# Redesigning a nanobody against a TetR-family regulator

The target is a transcriptional regulator of the TetR family from Actinomycetes; the chain shown may be one domain of it.

Target sequence: MPQVLKEEVRESLVAAASQIFMERGFSGARLTDIADTAGVSTGLVYSYFKNKEELFQAVIAPLPPDFEAVAQAEEALETGSPLEKYQTAAAEYIENILKYHREFVILMDKSHGTPYADTKSRMVQSVQAHIERELTRNKKKSYPKVLPHILASNFVSGLLEVARHYENVTQAQELLSLIISCYYEGVNSL

Starting nanobody, numbered sequentially along the chain: EVQLVESGGGLVEAGGSLRLSCVASGLTSAIGAMAWFRQVPGQEREFVSHIQKFGGSTYYADSVKGRFTISRDNAKNAMYLQMNELKPDDTAVYYCAASYLVTRSGTREENYPFWGQGTQVTVSS

Structure prediction before any mutation:
């Protein structure tokens, strides 16, 4: 009889992979350990996923696209200033990252050996570009060119730390709100 | 925890003006948007206006647009609602609300985890 693929089994495999990727990273994860964790044979895994990378893609699939892609999509909105549209996209992006905080940690910390290994640096670059635009628009002074990069790196590290220490949505929202507030107040003091 | 305290309510004649204040205390660095809602007894709370912490972006319900002006003083942790050209239909209990900085501001009550106790505004004809 032809094999019938079940969403229930697929979901179990993705959950098992998430656990193993979190514990060992992509490079250290073995499909045999993922299969054992899901309670299925390694052969059954290959019925659902071509390879370990395709399984990694399935694990991180719930995460939103990068910040700049979301901001670009929101700029097609017909109302609001460009800043209001950008702020709306950022809030939604952050909300989704907090919802999928485990997957975010996996993507940012555990993706060595995948095409996603540079995701952290790309996020820093995206945040840096935003900060550069804000400093140009809102400040009359010039600053060392490396400053926006440092600020972006600190913010991304802070977001990642909130995700690593996640307990519940309220706690995470409060912590991130405080981190962003520290950033804004610090920038205003320059 | 954030606490919000409204003031400035009272009785005013139609066509008059009134200024509401809301002062936040506690963990105020976590606040993003601040908002005004109003409620007539027996009805659901109605969105009036909100103002963002960064950029100062404002938004108004259609029923008050052009008559009400929201503002905030982040240094004092205060938000204000200047209400001009008041109508009897503006009679309500006015509530101050606040959201976390990183959550979406919006026009619905569930967007705002923090609430004041309300201040009565009565507009006589």

Every structure and every verdict below comes from computation, which estimates how good an interface looks; no experiment stands behind any of them.

## L27F

The first design makes one replacement in CDR1, L27F, and it is predicted to be harmful. In the starting nanobody, L27 packs against the target's E174 and L178. The model gives no trustworthy placement for F27, so its new contacts cannot be described. Both side chains are hydrophobic, so the likelier problem is size: phenylalanine is bulkier and may not fit where leucine did. The starting nanobody remains the current lead.

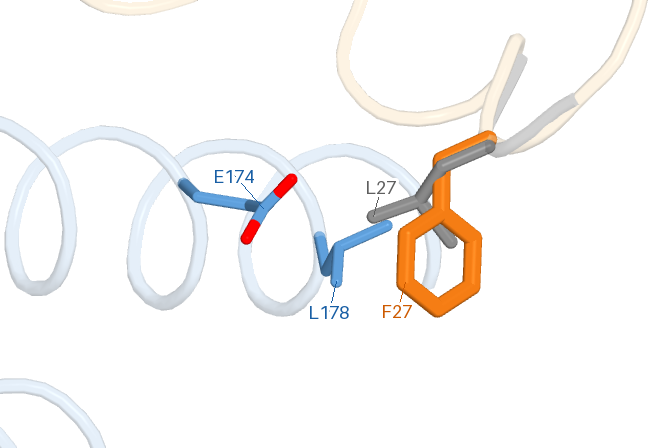
L27F beside the target's E174 and L178, with the old side chain in gray, the new one in orange and the target's residues in blue. Each close-up shows one of several predicted models, with close polar atoms joined by dashes; only those that persist from model to model count as bonds in the text.

## S29H/S57N/L101Q

This design changes all three CDRs at once, with S29H, S57N and L101Q, and comes out behind in the prediction. In the lead, S29 makes a backbone hydrogen bond to the target's S181, and S57 hydrogen-bonds to E84. L101 makes a backbone hydrogen bond to S177 and packs on S177, I180 and S181. No reliable pose exists for the variant. One plausible cause is polar glutamine replacing a greasy leucine beside I180, but the three replacements cannot be separated. None is kept.

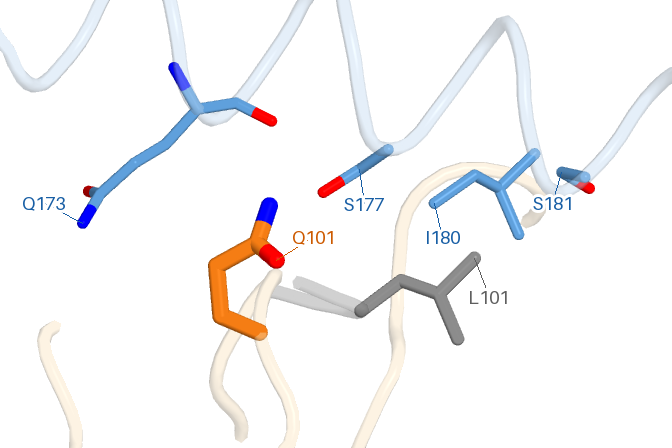
L101Q, laid onto the earlier design's pose, near the target's Q173, S177, I180 and S181.

## Y100R

A single CDR3 replacement, Y100R, is disfavored by the calculation. Y100 lies against the target's T170, Q173 and E174. Arginine might seem attractive here, since its positive charge could pair with E174, yet the model cannot settle the variant into a dependable position. The inference is that the flat aromatic ring of tyrosine matters more at this spot than an added charge. Y100 stays.

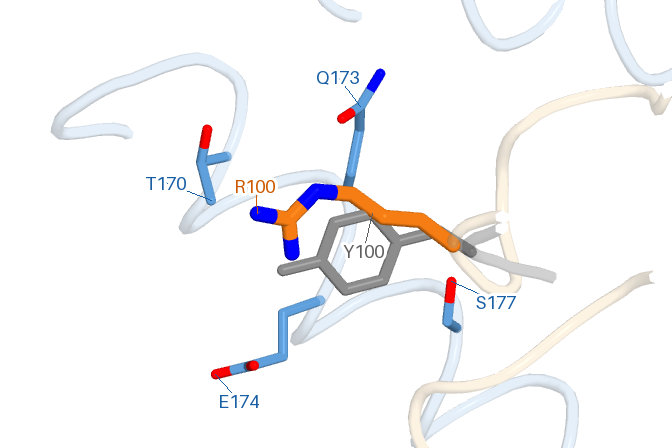
Y100R, laid onto the earlier design's pose, near the target's T170, Q173, E174 and S177.

## S99G/T103G/R104A

Three CDR3 replacements, S99G, T103G and R104A, make this design less likely to bind, by the model. S99 has no steady contact with the target, while T103 packs on the target's Q173 and R104 forms a salt bridge with E92. The variant's own contacts are not resolved with any confidence. Alanine carries no charge, so losing the partner for E92 is a reasonable suspect, though not an isolated one. The lead is unchanged.

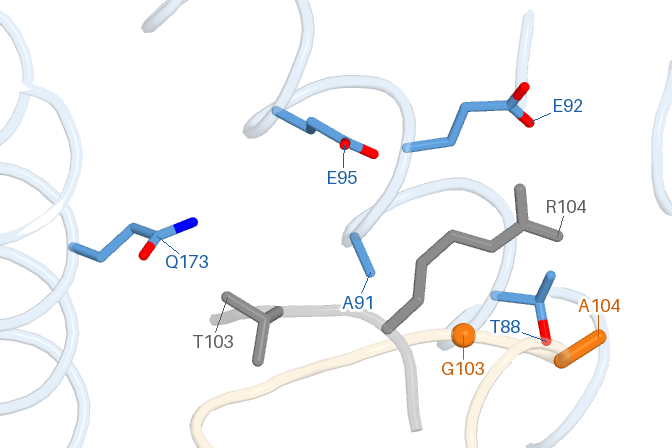
T103G and R104A, laid onto the earlier design's pose, near the target's T88, A91, E92, E95 and Q173.

## S99A/T103A/R104A

The same three positions now all become alanine, through S99A, T103A and R104A, and the result is again a predicted loss. The contacts at stake are those of the previous design: T103 against the target's Q173, and the salt bridge from R104 to E92. Again there is no dependable pose to read. Removing the charge at 104 is common to both designs and may explain both results, but position 103 also shrinks each time. Nothing is carried forward.

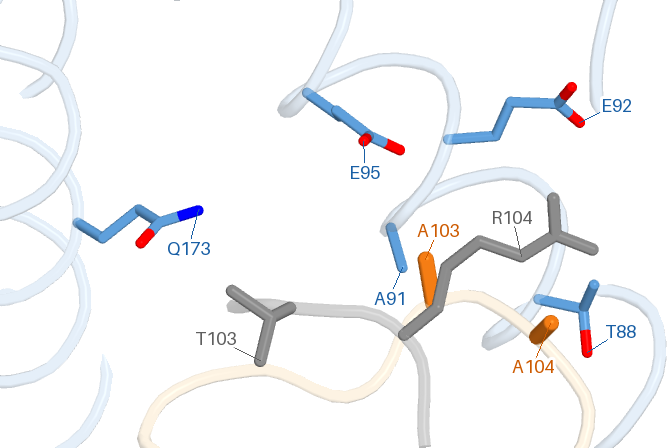
T103A and R104A, laid onto the earlier design's pose, near the target's T88, A91, E92, E95 and Q173.

## S57D/T58H/V102P

With S57D and T58H in CDR2 and V102P in CDR3, the design is predicted to be harmful. S57 hydrogen-bonds to the target's E84, and T58 makes no steady contact. V102 packs on Q173, L176, S177 and I180 and adds a backbone hydrogen bond to S177. The variant's placement is too uncertain to interpret. Aspartate at 57 would set a negative charge near the negative E84, which probably does not help, but V102P could equally be responsible. The lead stands.

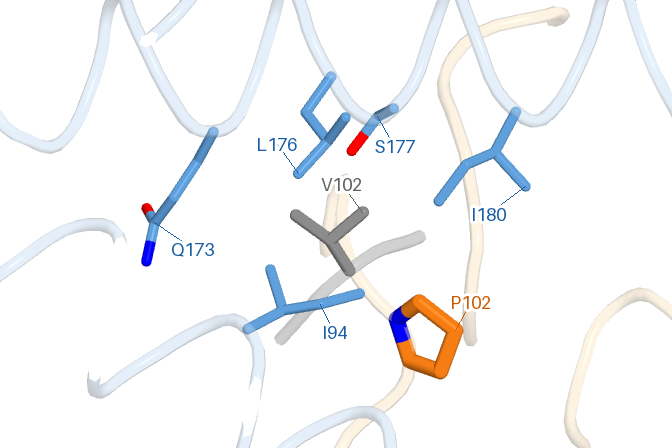
V102P, laid onto the earlier design's pose, near the target's I94, Q173, L176, S177 and I180.

## K53R

One CDR2 replacement, K53R, comes out ahead in the prediction. K53 hydrogen-bonds to the target's S181. R53 keeps that bond and adds a salt bridge with E185, while neighboring F54 now packs on E185 as well. Both side chains are positively charged, so charge alone does not separate them; arginine's larger, flatter charged group may let it serve both partners. As the only change made, K53R earns the credit, and R53 joins the current lead.

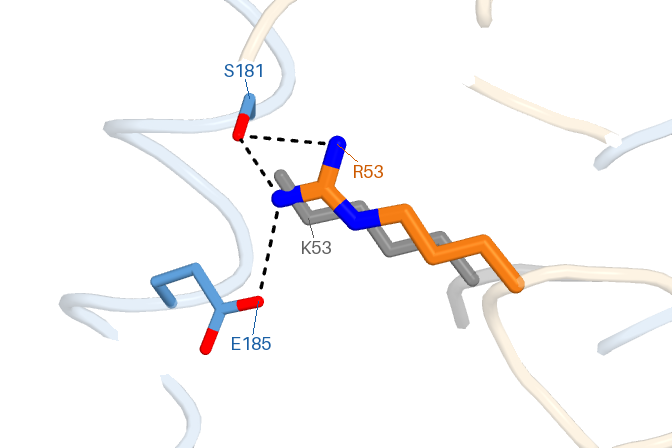
K53R beside the target's S181 and E185.

## F54L/Y100G/L101S

This design cuts down three contact residues, with F54L in CDR2 and Y100G and L101S in CDR3, and the predicted loss is large. In the lead, F54 packs on the target's Y184 and E185, Y100 on Q173 and E174, and L101 on S177, I180 and S181. The model finds no believable arrangement for the variant. All three side chains become smaller, two aromatic rings among them, so lost contact surface is the natural inference. All three originals are retained.

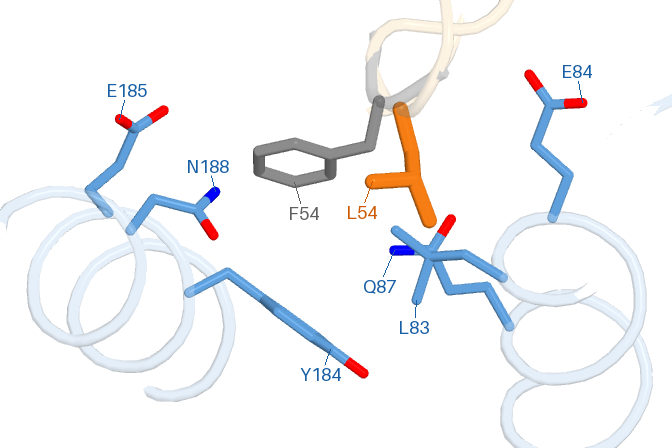
F54L, laid onto the earlier design's pose, near the target's L83, E84, Q87, Y184, E185 and N188.

## L27H/A30Y/S57K

L27H and A30Y in CDR1, together with S57K in CDR2, give a design that is far less likely to bind, by the model. L27 packs on the target's E174 and L178, A30 also rests on L178, and S57 now makes only slight contact with E84. No new contacts can be read with confidence. Tyrosine is much larger than alanine and may crowd the surface around L178. Lysine's charge opposite to E84 does not rescue the combination, and the lead is kept.

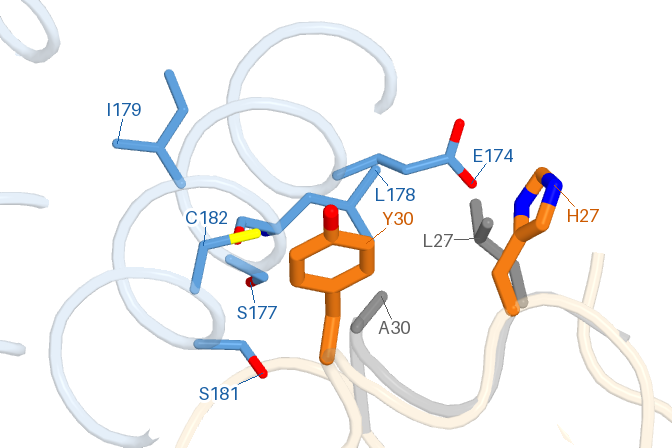
L27H and A30Y, laid onto the earlier design's pose, near the target's E174, S177, L178, I179, S181 and C182.

## L27I/Y100Q/R104K

Here the replacements are L27I in CDR1 and Y100Q and R104K in CDR3, and the calculation strongly disfavors them. They look mild: isoleucine is still hydrophobic, and lysine keeps the positive charge that faces the target's E92. Glutamine, however, gives up the aromatic ring that Y100 lays on Q173 and E174, which may be the costliest step. With no clear pose and three changes together, that remains a guess. The lead does not move.

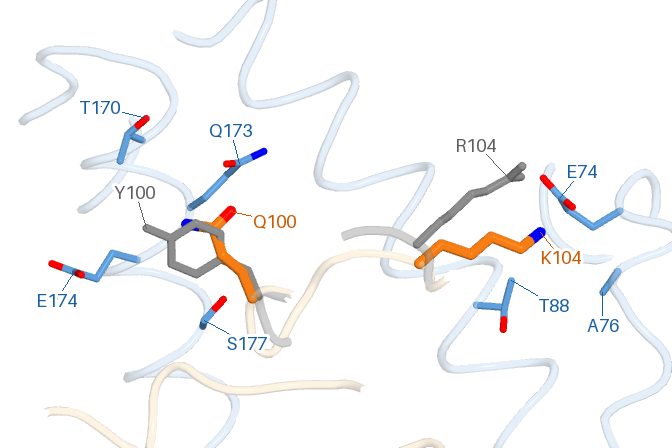
Y100Q and R104K, laid onto the earlier design's pose, near the target's E74, A76, T88, T170, Q173, E174 and S177.

## L27E/L101N/T103Y

L27E, L101N and T103Y together are predicted to be very harmful. The first puts a negative charge where leucine packs on the target's E174 and L178, and like charges repel, so E27 beside E174 is a likely liability. L101N also replaces a hydrophobic contact with S177, I180 and S181, while T103Y enlarges the residue that touches Q173. The variant's pose is unclear, and the separate effects are unknown. None of the three is adopted.

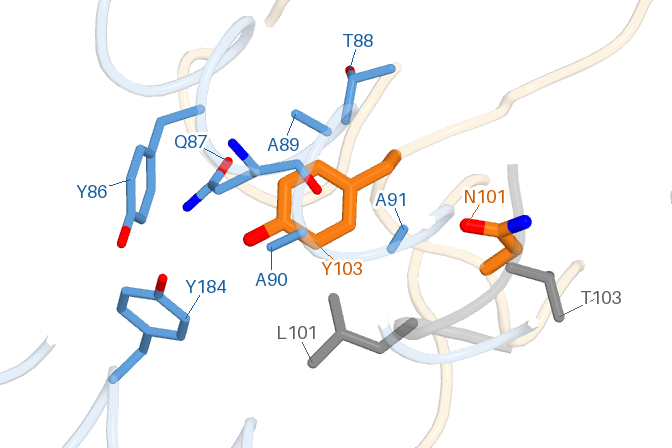
L101N and T103Y, laid onto the earlier design's pose, near the target's Y86, Q87, T88, A89, A90, A91 and Y184.

## Y59N/S105P/P113Q

Y59N in CDR2, with S105P and P113Q in CDR3, is favored by the calculation. None of these residues steadily touches the target, before or after. The differences appear elsewhere: F54 gains a backbone hydrogen bond to the target's Q87 but no longer packs on E185, and Y100 regains contact with T170. These mixed shifts do not explain the gain, and nothing shows which replacement matters. N59, P105 and Q113 all enter the current lead.

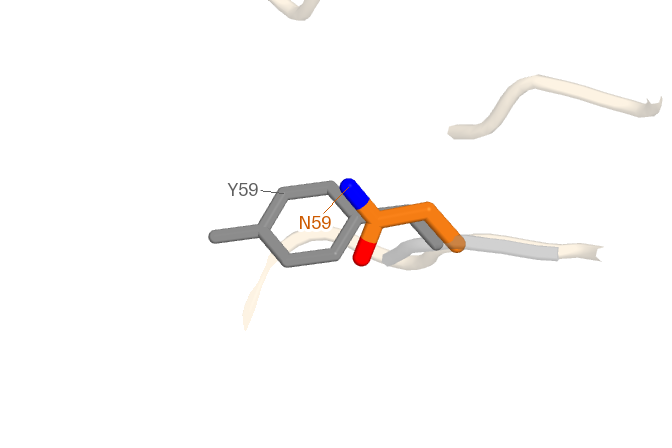
Y59N, with no target residue close enough to be drawn.

## A33E/S99A/T103W

A33E in CDR1, combined with S99A and T103W in CDR3, gives a predicted gain. Positions 33 and 99 have no steady target contact in either version. W103 packs on the target's Q173, as T103 did, and its broad aromatic side chain may simply cover more of it. Elsewhere, E1 gains a backbone hydrogen bond to E174, and F54 packs on S181 and E185. In exchange, F54 loses its bond to Q87, S57 its bond to E84, and Y100 its contact with T170. The credit is shared, and E33, A99 and W103 are carried forward.

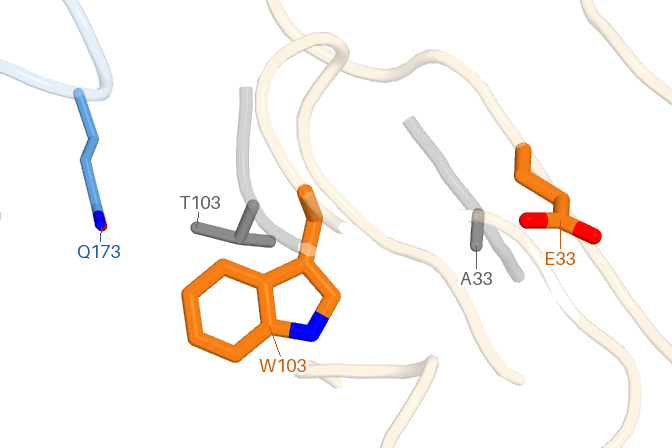
A33E and T103W, with the target's Q173.

## S29L/R53H/P105S

With S29L in CDR1, R53H in CDR2 and P105S in CDR3, the design falls far behind in the prediction. S29 makes a backbone hydrogen bond to the target's S181, R53 bonds to S181 and pairs with E185, and P105 now packs on Q87. The variant's contacts cannot be trusted. Histidine is mostly uncharged at neutral pH, so a weaker partnership with E185 is a fair inference. The lead keeps S29, R53 and P105.

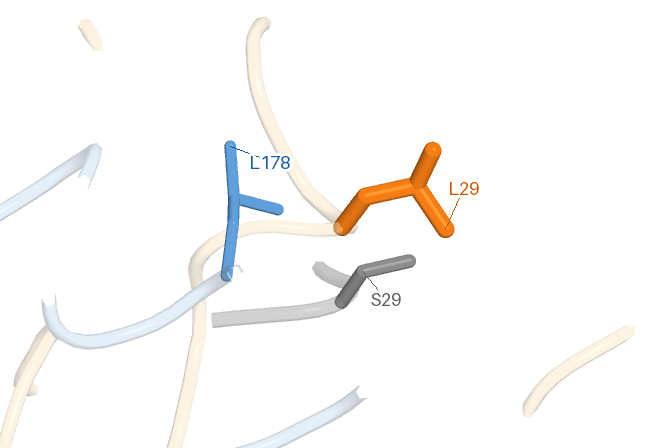
S29L beside the target's L178.

## L27G/Y100R/R104Q

L27G, Y100R and R104Q together bring a large predicted loss. L27 packs on the target's E174 and L178, Y100 hydrogen-bonds to and packs on E174, and R104 now forms salt bridges with both E92 and E95. Glutamine is neutral and cannot maintain those charge pairs, a probable contributor. Y100R was also unfavorable alone, in the original background. No firm pose is available, and the lead is untouched.

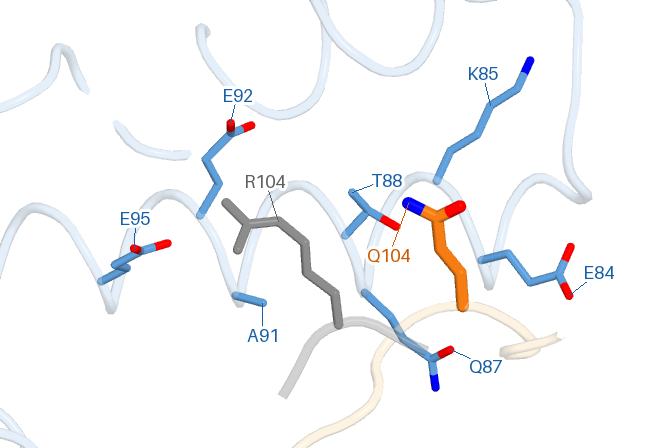
R104Q, laid onto the earlier design's pose, near the target's E84, K85, Q87, T88, A91, E92 and E95.

## L27Y/F54K/L101I

L27Y, F54K and L101I make a design that the model rates much less likely to bind, and this time the contacts can be read. Y27 still packs on the target's E174 but loses L178. K54 keeps only a faint touch on Y184, where F54 had packed on S181, Y184 and E185. I101 holds its backbone hydrogen bond to S177 but loses I180. New contacts from A30 and Y100 to S177, and from V102 to I94, do not compensate. Losing the aromatic ring at 54 looks the most damaging, though this is not isolated. The lead remains.

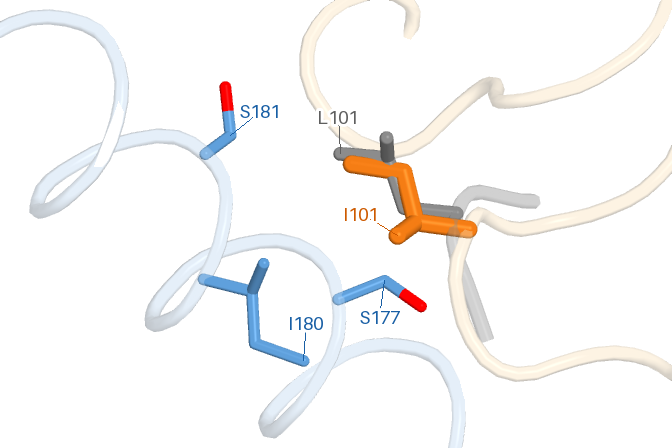
L101I beside the target's S177, I180 and S181.

## A30F/W103I/P105I

A30F in CDR1, with W103I and P105I in CDR3, is predicted to be strongly harmful. In the lead, A30 packs on the target's L178, W103 on Q173 and P105 on Q87. The model offers no secure placement for the replacements. Phenylalanine, like the tyrosine tried earlier, is far bulkier than alanine and may not fit against L178. The other two changes could contribute as well, and all three are dropped.

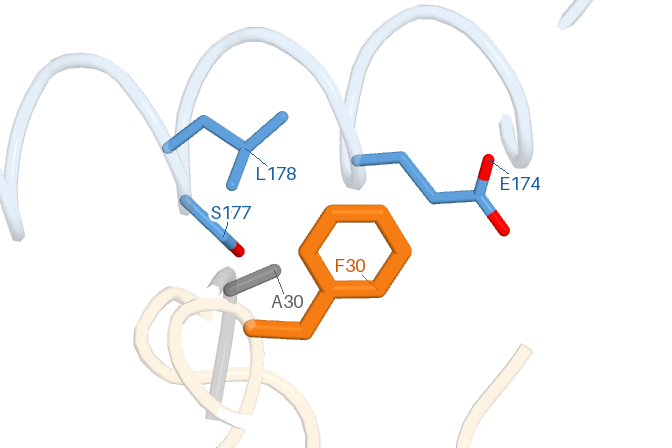
A30F beside the target's E174, S177 and L178.

## L27M/L101W/V102M

The last design combines L27M in CDR1 with L101W and V102M in CDR3, and comes out far behind in the prediction. L27 packs on the target's E174 and L178, L101 on S177, I180 and S181, and V102 on Q173 and L176; both CDR3 residues also make backbone hydrogen bonds to S177. Every replacement is hydrophobic, so greasiness alone seems not to be enough, and size and shape probably count too. The pose is uncertain, and the lead stays.

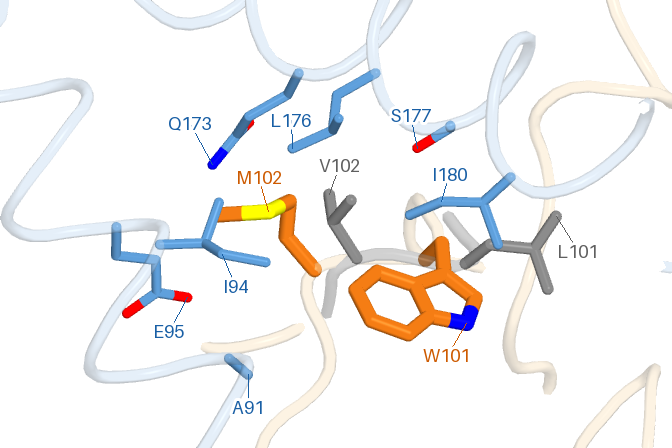
L101W and V102M near the target's A91, I94, E95, Q173, L176, S177 and I180.

## The final design

The overall best is the design that introduced A33E/S99A/T103W, which also carries K53R and Y59N/S105P/P113Q. It is predicted to be far better than the starting nanobody, although its modelled interface is only moderately certain.

Final sequence: EVQLVESGGGLVEAGGSLRLSCVASGLTSAIGEMAWFRQVPGQEREFVSHIQRFGGSTNYADSVKGRFTISRDNAKNAMYLQMNELKPDDTAVYYCAAAYLVWRPGTREENYQFWGQGTQVTVSS

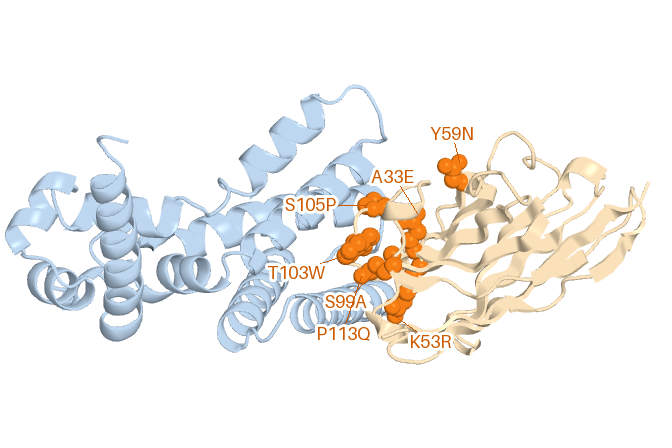
The whole final complex, with the target in pale blue, the binder in pale orange and the side chains that differ from the start as orange spheres.

## What this target wants from a binder

The predictions favor a hydrophobic center flanked by well-placed charges. At the center, the binder's L27, L101 and V102 meet the target's L176, S177, L178 and I180. Leucine is favored at 27: phenylalanine fails there alone, and six other residues fail in combinations. At 101, polar, smaller, larger and branched replacements all sit in losing designs. A30 is best kept small, since both aromatic replacements accompany large losses.

Aromatic side chains are favored at 54, against the target's Y184 and E185, and at 100, beside E174. Arginine at 100 is unfavorable even as a single change. At 103, tryptophan over the target's Q173 belongs to a winning combination, while glycine, alanine, tyrosine and isoleucine appear only in losing ones.

The target's acidic residues call for positive charge in particular places. R53, which reaches S181 and E185, is the clearest lesson, because K53R was tested alone. R104 faces E92 and E95, and all four designs that replace it lose, including one with lysine, though always alongside other changes. Negative charge near E174 or E84 is best avoided.

Positions 33, 59, 99 and 113 make no steady target contact, so their part in the gains remains unexplained. A99 appears in both a losing and a winning design, a reminder that a replacement is judged with its companions.